Changing an antibody Fv against a mussel protein

The target is a Rho termination factor N-terminal domain-containing protein from the mussel Mytilus galloprovincialis, possibly a single domain of it.

Target sequence: MAFDAGKFLKTPDLESFDNLKKEELVLLAKHLKLDFKVSMRKQIIKNLVIDKLVDAEILGEEALELKVENVDAFKLKQLELEHELKIKRTGNEGKVGDGENKRKRR

The site combines helical residues, including Lys7, Leu9, Lys10, His31, Leu32 and Ala56, with loop residues such as Pro12, Glu57 and Ile58.

Starting Fv: VH: QVQLVQSGAEVKKPGASVKVSCETSGYTFTKSAISWVRQAPGHGLEWMGWIIPKLGITNYAQKLQGRVTMTTDTSTSTAYMELRSLRSDDTAVYYCARESKRTGSMEYWGQGTLVTVSS VL: DIQMTQSPSSVSASVGDRVTITCRASQGVSNDLAWFQHKPGKAPKLLIYAASSLQSGVPSRFSGSGSGTDFTLTISSLQPEDFATYYCQQLYSEPETFGQGTRLEIK

Predicted complex (target, then binder):
């Protein structure tokens, strides 16, 4: 019964990905070594995984349509602060919104 | 046309290491996992493991865990398999294969690399 | 680990014969089963994937059947180029084990 994250990454399927339960998304995110908390809402974790899998060319850019863009800005800032505290005590202000340069010529 | 070209035959002493290369062409290297399979003389095919390019995620056969490292270089579309602490029973032909992203099946194979481990 | 047991270990046959090779998994592998042909000095060649699907470029005299634990590769009319060793492989779980092989010999 167990979800096999490695096998999924080897033979990915967008429909199967879209249908993953939160528990399976958590296993996948752990396998990808993403910085996240299990307590995050399913869609927030899904957005993080989508970004990683598109960047790694595991999923095509059509997968970006599965992201929910209205992620709670407060919760995103909370995540950034926790991440910065984990890296440094005083936090670097400064998750700069930066260049997205994610396109690949096709 | 998909092509996987492996490095040439090697002769090694017990205790040494070998690194076999697998240069690919004719497809997008990052779209498919690369598997490694070997065949010792007089024996059948033995699965060694696979690597997902770019992510670098690997899965190795348990009997090889700790002695094998699979890597890729996406800039040259080349996969590598390194086997350390060689023993005589590591004498084999080593194959790389590209997996189908849809099915996981090993559709295209390299020509094989003979590694002989002898005193 | 899932063990894959092929039968027979070898078979002697003539051109034109129908040949059947079986593969048994120690646990269910669904249809995640492939068949390969391997000739000396060459790389293995994929014949069948997903238990019964014919790989592109493979002659239609090859067919596969089965699911779960019991699988069969059939060559409906043996040709001279079919003398080789045949392997099954399960892709259901790692390690993605191969059967021990079946050697198909002339006569």
């Amino acid at each position: 019964m167990a979800f096999d994250a490695g096998k999924f990454l080897k033979t990915p399927d967008l429909e199967s990905f879209d249908n993953l339960k939160k528990e399976e998304l958590v296993l996948l995110a752990k396998h990808l070594k993403l910085d996240f908390k299990v307590s995050m809402r399913k869609q927030i974790i899904k957005n993080l995984v989508i970004d990683k899998l598109v960047d790694a060319e595991i999923l095509g850019e059509e997968a970006l349509e599965l992201k929910v863009e209205n992620v709670d800005a407060f919760k995103l800032k909370q995540l950034e602060l926790e991440h910065e505290l984990k890296i440094k005590r005083t936090g670097n202000e400064g998750k700069v919104g930066d260049g997205e340069n994610k396109r690949k010529r096709r | 046309q998909v092509q996987l070209v492996q490095s040439g035959a090697e002769v090694k002493k017990p205790g040494a290491s070998v690194k076999v290369s697998c240069e690919t062409s004719g497809y997008t290297f990052t779209k498919s996992a690369i598997s490694w399979v070997r065949q010792a003389p007089g024996h059948g095919l033995e699965w060694m493991g696979w690597i997902i390019p770019k992510l670098g995620i690997t899965n190795y056969a348990q009997k090889l865990q700790g002695r094998v490292t699979m890597t890729t270089d996406t800039s040259t579309s080349t996969a590598y398999m390194e086997l350390r602490s060689l023993r005589s029973d590591d004498t084999a032909v080593y194959y790389c294969a590209r997996e189908s992203k849809r099915t996981g099946s090993m559709e295209y194979w390299g020509q094989g690399t003979l590694v002989t481990v002898s005193s | 680990d899932i063990q894959m047991t092929q039968s027979p270990s070898s078979v002697s046959a003539s051109v034109g014969d129908r040949v059947t090779i079986t593969c048994r998994a120690s646990q269910g592998v669904s249809n995640d089963l492939a068949w390969f042909q391997h000739k000396p000095g060459k790389a293995p060649k994929l014949l069948i994937y997903a238990a019964s699907s014919l790989q592109s470029g493979v002659p239609s005299r090859f067919s596969g059947s089965g699911s779960g634990t019991d699988f069969t590769l059939t060559i409906s009319s043996l040709q001279p180029e079919d003398f080789a060793t045949y392997y099954c492989q399960q892709l259901y779980s790692e390690p993605e084990t191969f059967g021990q092989g079946t050697r198909l010999e002339i006569k």

The prefixes H: and L: mark the binder's heavy and light chains, each numbered sequentially; unprefixed residues belong to the target. All structures and binding effects here are computed, with none tested by experiment. Each design is compared with the parent sequence, the best one so far.

Design 1 makes H:K101R + H:R102K + H:T103S in CDR-H3. H:Lys101 rests on Pro12 and hydrogen-bonds to the backbone of Glu57 and Ile58, while H:Arg102 and H:Thr103 graze Thr11. Under these changes, the interface is predicted to become stronger. H:Arg101 keeps the Pro12 and Ile58 contacts, the other two still graze Thr11, and H:Thr30 now packs against Glu57. No single change can be credited, and all three enter the parent sequence.

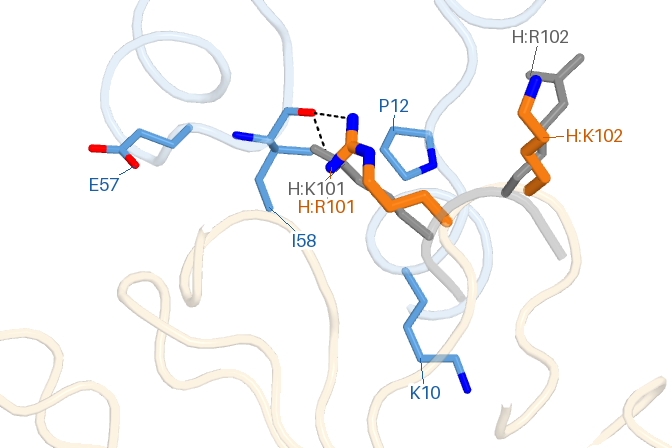
H:K101R and H:R102K near Lys10, Pro12, Glu57 and Ile58, with old side chains gray, new ones orange and target residues blue. Each close-up shows one of several predicted models, with close polar atoms joined by dashes; only those that persist from model to model count as bonds in the text.

Design 2 makes H:T30L + H:W50T + H:L55K. H:Thr30 in CDR-H1 hydrogen-bonds to Glu57; in CDR-H2, H:Trp50 lies against Gly6 and Lys10, and H:Leu55 against Leu9, Leu32, Ala56 and Ile58. The model expects greatly diminished binding and finds no reliable pose. Losing a hydroxyl, removing a broad ring and putting charge on a nonpolar patch could each contribute.

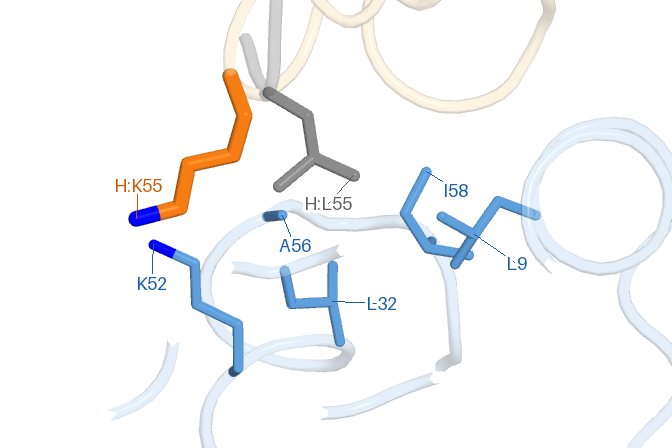
H:L55K laid onto the parent's pose, beside Leu9, Leu32, Ala56 and Ile58.

Design 3, H:I57R, replaces a CDR-H2 isoleucine that packs against His31. Adding it should make binding weaker. The modeled placement becomes uncertain, perhaps because a long, charged side chain suits this edge of the nonpolar patch poorly.

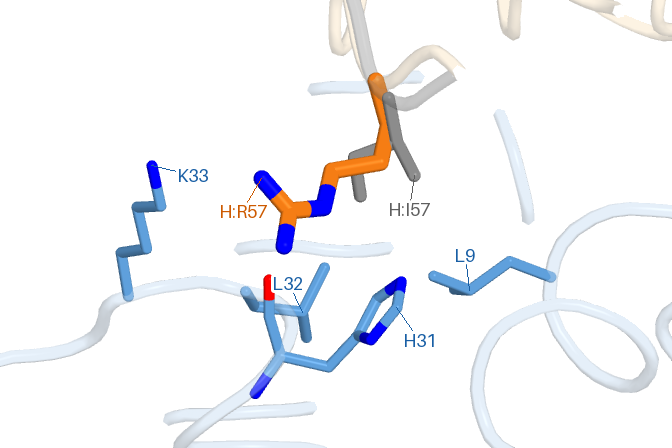
H:I57R near Leu9, His31, Leu32 and Lys33.

Design 4, H:I57L, changes the same neighbor of His31. Its predicted influence on binding is about neutral. The leucine only brushes Leu9 and His31, while the backbone of L:Leu91 gains a hydrogen bond to Lys7. A nonpolar residue of similar size appears acceptable, but the parent sequence keeps isoleucine.

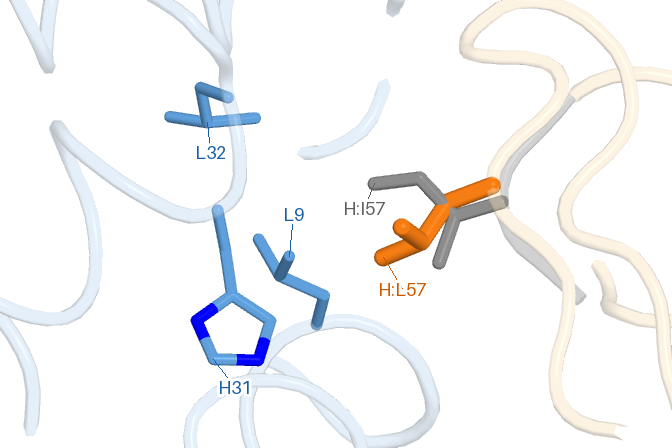
H:I57L with Leu9, His31 and Leu32.

Design 5, H:R101W, replaces the arginine that lies on Pro12 and bonds to the Ile58 backbone. This variant may well bind far less tightly than the parent sequence. No dependable pose emerges. A rigid indole probably cannot reach the backbone as flexible lysine and arginine do.

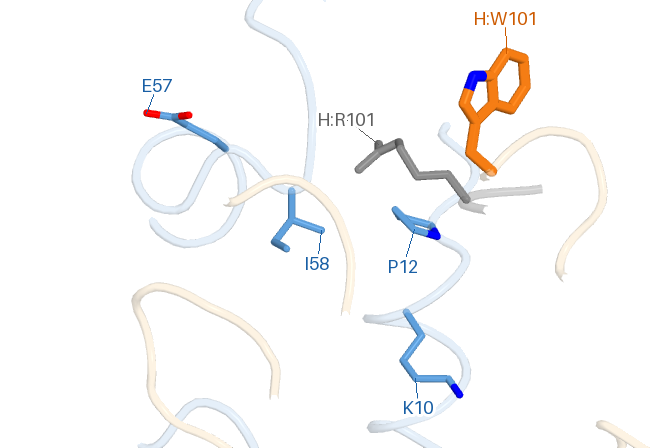
H:R101W superposed on the parent's pose, near Pro12, Glu57 and Ile58.

Design 6 makes H:L55H + H:I57M + L:Y92L. H:Leu55 covers the patch around Leu32, H:Ile57 meets His31, and L:Tyr92 in CDR-L3 lightly touches Met1 and Lys7. The interface is predicted to become much weaker, and the model cannot settle on a complex. A polar imidazole on the nonpolar patch is a plausible cause, though it is not tested alone.

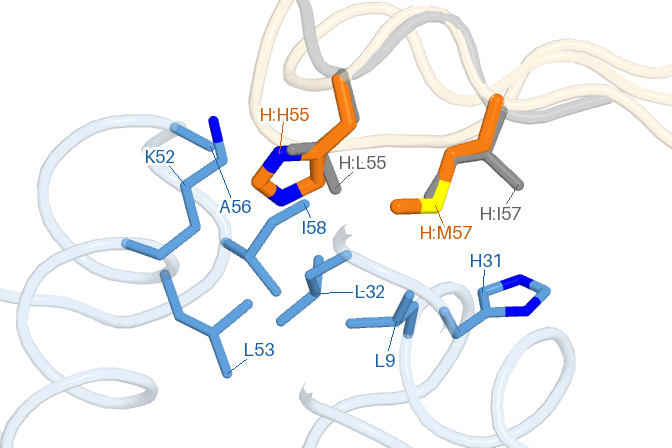
H:L55H and H:I57M laid onto the parent's pose, near Leu9, His31, Leu32 and Ile58.

Design 7, H:L55E, changes only the leucine that contacts Leu9, Leu32, Ala56 and Ile58. The model expects sharply diminished binding and offers no trustworthy pose. Burying a carboxylate among hydrocarbon side chains costs it its water, which likely explains the loss. Designs 2 and 6 also fit a need for nonpolar character here.

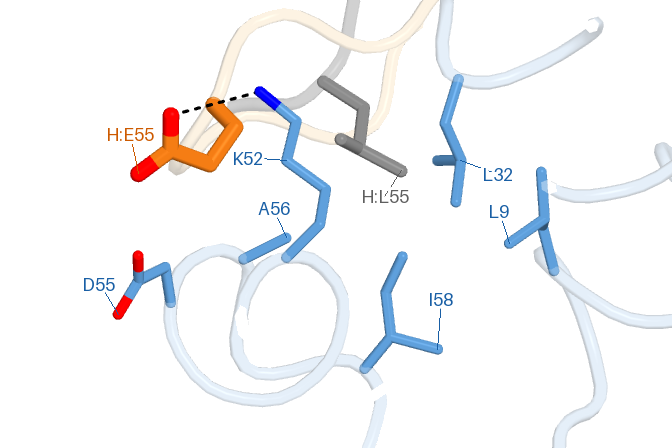
H:L55E among Leu9, Leu32, Ala56 and Ile58.

Design 8, H:S100V, alters a CDR-H3 serine that skims Lys10 and Thr11. Adding it should make binding weaker. Valine makes no consistent target contact, although the backbones of L:Leu91 and L:Tyr92 gain hydrogen bonds to Lys7. The contacts do not explain the decline; the extra bulk may disturb the loop.

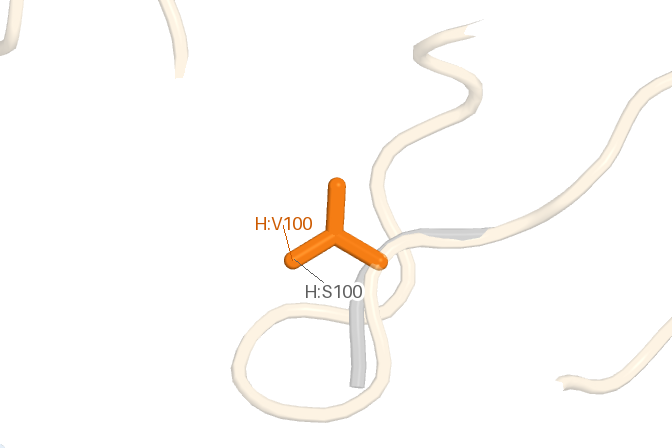
H:S100V, with the parent laid onto the new pose and no target residue close enough to draw.

Design 9, L:Y92L, removes the ring that lightly touches Met1 and Lys7. The computed effect on binding is roughly neutral. L:Leu92 and L:Leu91 both hydrogen-bond to Lys7 through the backbone, which needs no particular side chain. This points toward the heavy-chain changes as the trouble in design 6. The parent sequence retains tyrosine.

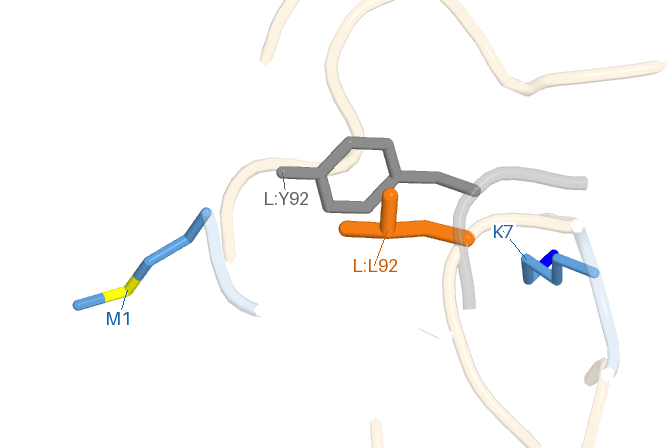
L:Y92L beside Met1 and Lys7.

Design 10, H:S100R, returns to the serine near Lys10 and Thr11. The variant is expected to bind much less tightly, and its position on the target is unresolved. Together with the valine result, this suggests little room for a larger residue, with positive charge near Lys10 a possible added penalty.

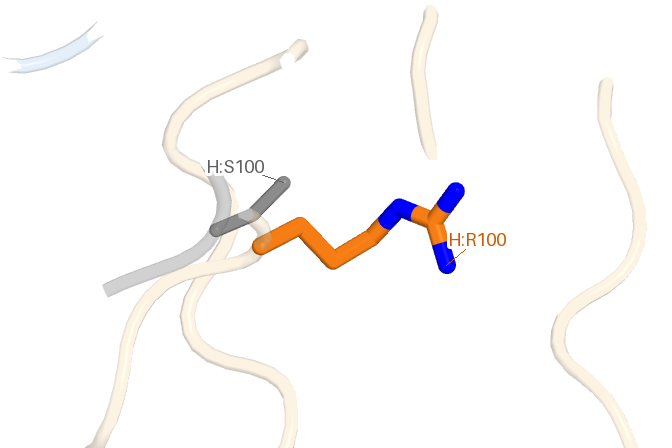
H:S100R, with no target residue near enough to be shown.

Design 11, H:T30S, removes a methyl group from the threonine that packs against and hydrogen-bonds to Glu57. The interface is predicted to become much stronger. Serine preserves both interactions, so the contacts do not account for the size of the gain; a smaller residue may position its hydroxyl more easily. The change joins the parent sequence.

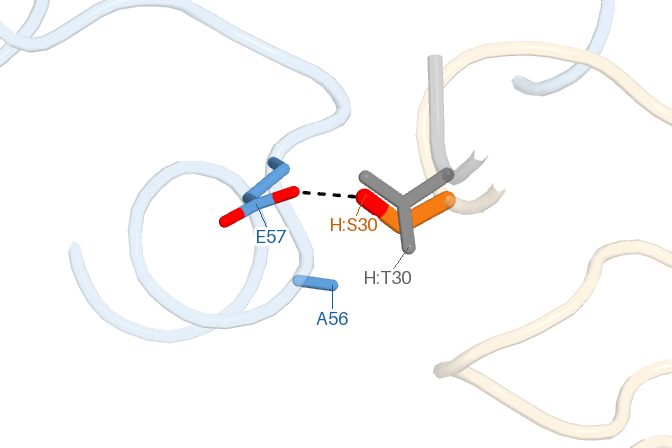
H:T30S next to Ala56 and Glu57.

Design 12, H:K54V, replaces a CDR-H2 lysine that lies against Ala56 and hydrogen-bonds to the Asp55 backbone. The model expects diminished binding. Valine retains the Ala56 contact but has no side-chain donor. The lost bond, and the lost positive charge near acidic Asp55 and Glu57, probably explain the decline.

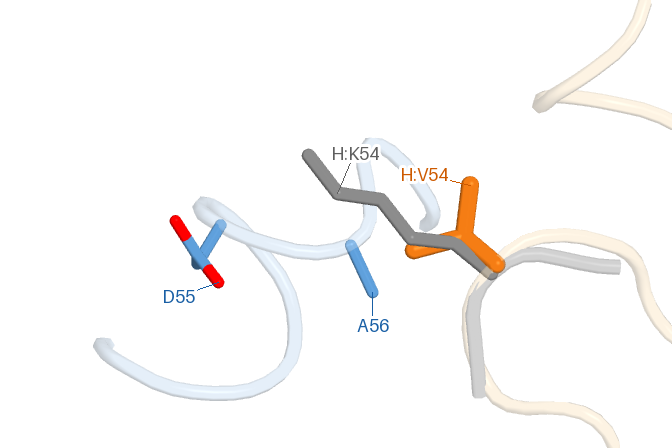
H:K54V beside Asp55 and Ala56.

Design 13, L:E96M, replaces a CDR-L3 glutamate that forms a salt bridge with Lys10. It should make binding little different. Methionine just grazes Lys10, while L:Tyr92 now packs against Met1. The bridge seems dispensable, perhaps because H:Glu99 also pairs with Lys10. The parent sequence keeps the glutamate.

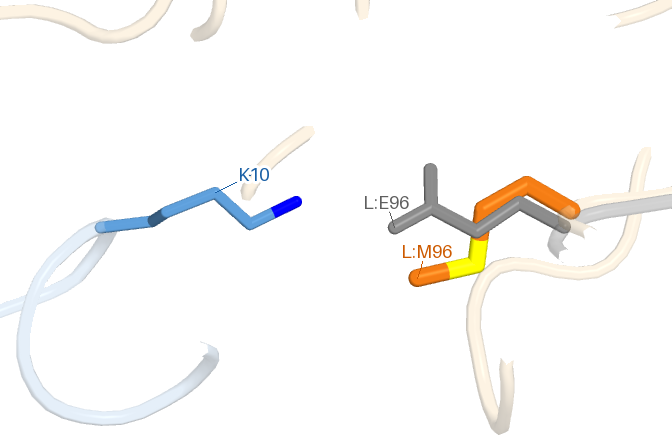
L:E96M with Lys10.

Design 14 makes H:S30A + H:K31Y + L:D32Y. H:Ser30 hydrogen-bonds to Glu57, H:Lys31 brushes the same residue, and L:Asp32 in CDR-L1 forms a salt bridge with Lys7. In the model, the combination strongly disfavors binding. H:Ala30 still packs against Glu57 but cannot bond, H:Tyr31 only brushes it, and L:Tyr32 finds no stable partner. Either lost polar interaction could outweigh a new contact between L:Tyr92 and Met1.

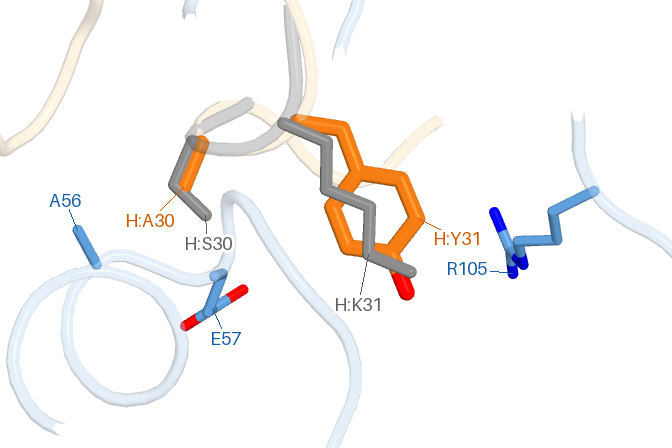
H:S30A and H:K31Y near Ala56, Glu57 and Arg105.

Design 15 makes H:L55E + L:D32E + L:L91F. H:Leu55 now touches Lys52 as well as its nonpolar patch, L:Asp32 pairs with Lys7, and L:Leu91 grazes Lys7. The variant is expected to bind far less tightly, with no credible pose. H:L55E alone had a similar effect in design 7, so little can be inferred about the light-chain changes.

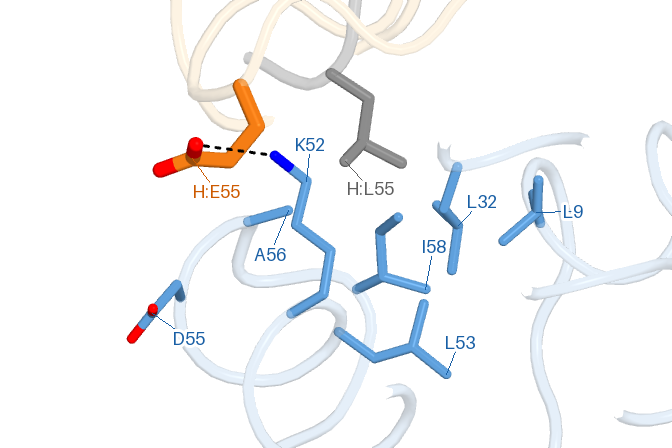
H:L55E near Leu9, Leu32, Lys52 and Ile58.

Design 16, H:E99L, replaces a CDR-H3 glutamate that both packs against Lys10 and forms a salt bridge with it. The interface is predicted to become stronger. Leucine keeps the packing, H:Ile52 gains contact with Ile58, and H:Ala33 loses contact with Lys10. Leucine may suit the lysine's hydrocarbon stem while L:Glu96 still balances its charge. The change is carried forward.

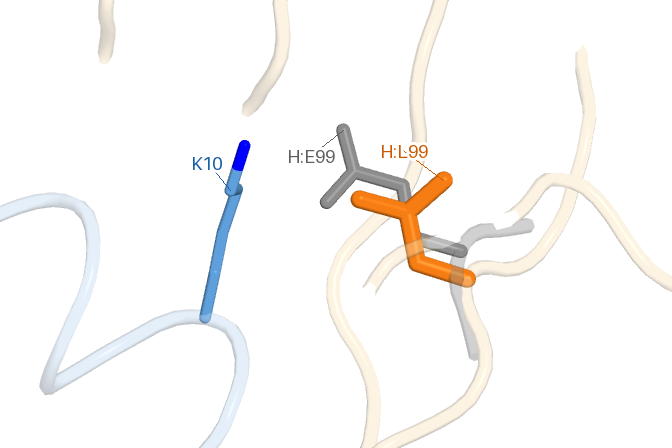
H:E99L against Lys10.

Design 17, L:E94D, shortens a CDR-L3 glutamate that sits close to the like-charged Asp4. The model expects improved binding. The aspartate forms a salt bridge with Lys10, apparently exchanging a repulsion for an attraction, and the change is kept.

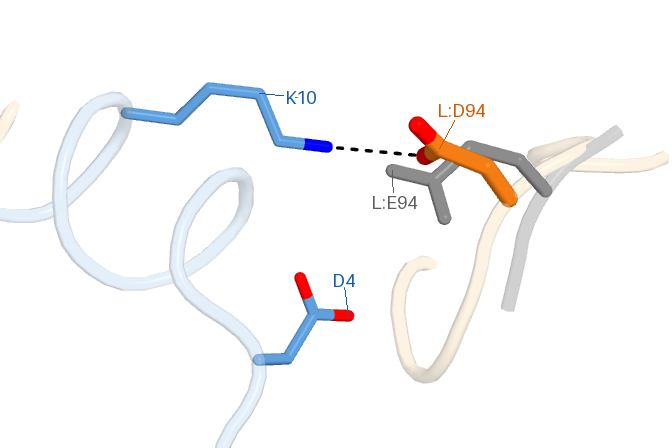
L:E94D with Asp4 and Lys10.

The best design overall is design 17, which carries H:T30S + H:E99L + H:K101R + H:R102K + H:T103S + L:E94D. Its interface is confidently modeled, and its predicted binding is far better than that of the starting Fv.

Final Fv: VH: QVQLVQSGAEVKKPGASVKVSCETSGYTFSKSAISWVRQAPGHGLEWMGWIIPKLGITNYAQKLQGRVTMTTDTSTSTAYMELRSLRSDDTAVYYCARLSRKSGSMEYWGQGTLVTVSS VL: DIQMTQSPSSVSASVGDRVTITCRASQGVSNDLAWFQHKPGKAPKLLIYAASSLQSGVPSRFSGSGSGTDFTLTISSLQPEDFATYYCQQLYSDPETFGQGTRLEIK

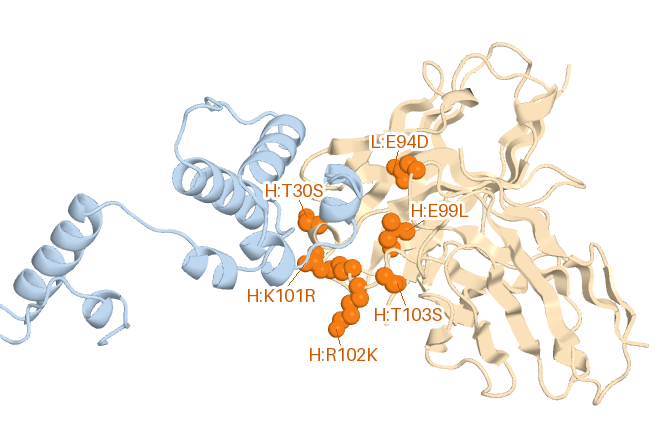
The final complex, with the target pale blue, the binder pale orange and side chains that differ from the start as orange spheres.

For this target, the predictions favor nonpolar CDR-H2 side chains on the patch around Leu9 and Leu32: H:Leu55 above all, with isoleucine or leucine at H:57. Beside the patch, they favor long, basic hydrogen-bond donors, H:Lys54 for the Asp55 backbone and H:Arg101 for that of Ile58. Small serines are preferred at H:30, next to Glu57, and at H:100.

Lys10 appears best served by packing along its stem, from H:Trp50, H:Ile52 and H:Leu99, and by acidic partners for its tip, L:Asp94 and the more replaceable L:Glu96. L:Asp32 pairs with Lys7, though neither it nor H:Trp50 or H:Ile52 is tested alone, and L:92 accepts tyrosine or leucine. The predictions argue against charge at H:55 or H:57, added bulk at H:100, valine at H:54, tryptophan at H:101, and an acid that reaches toward Asp4.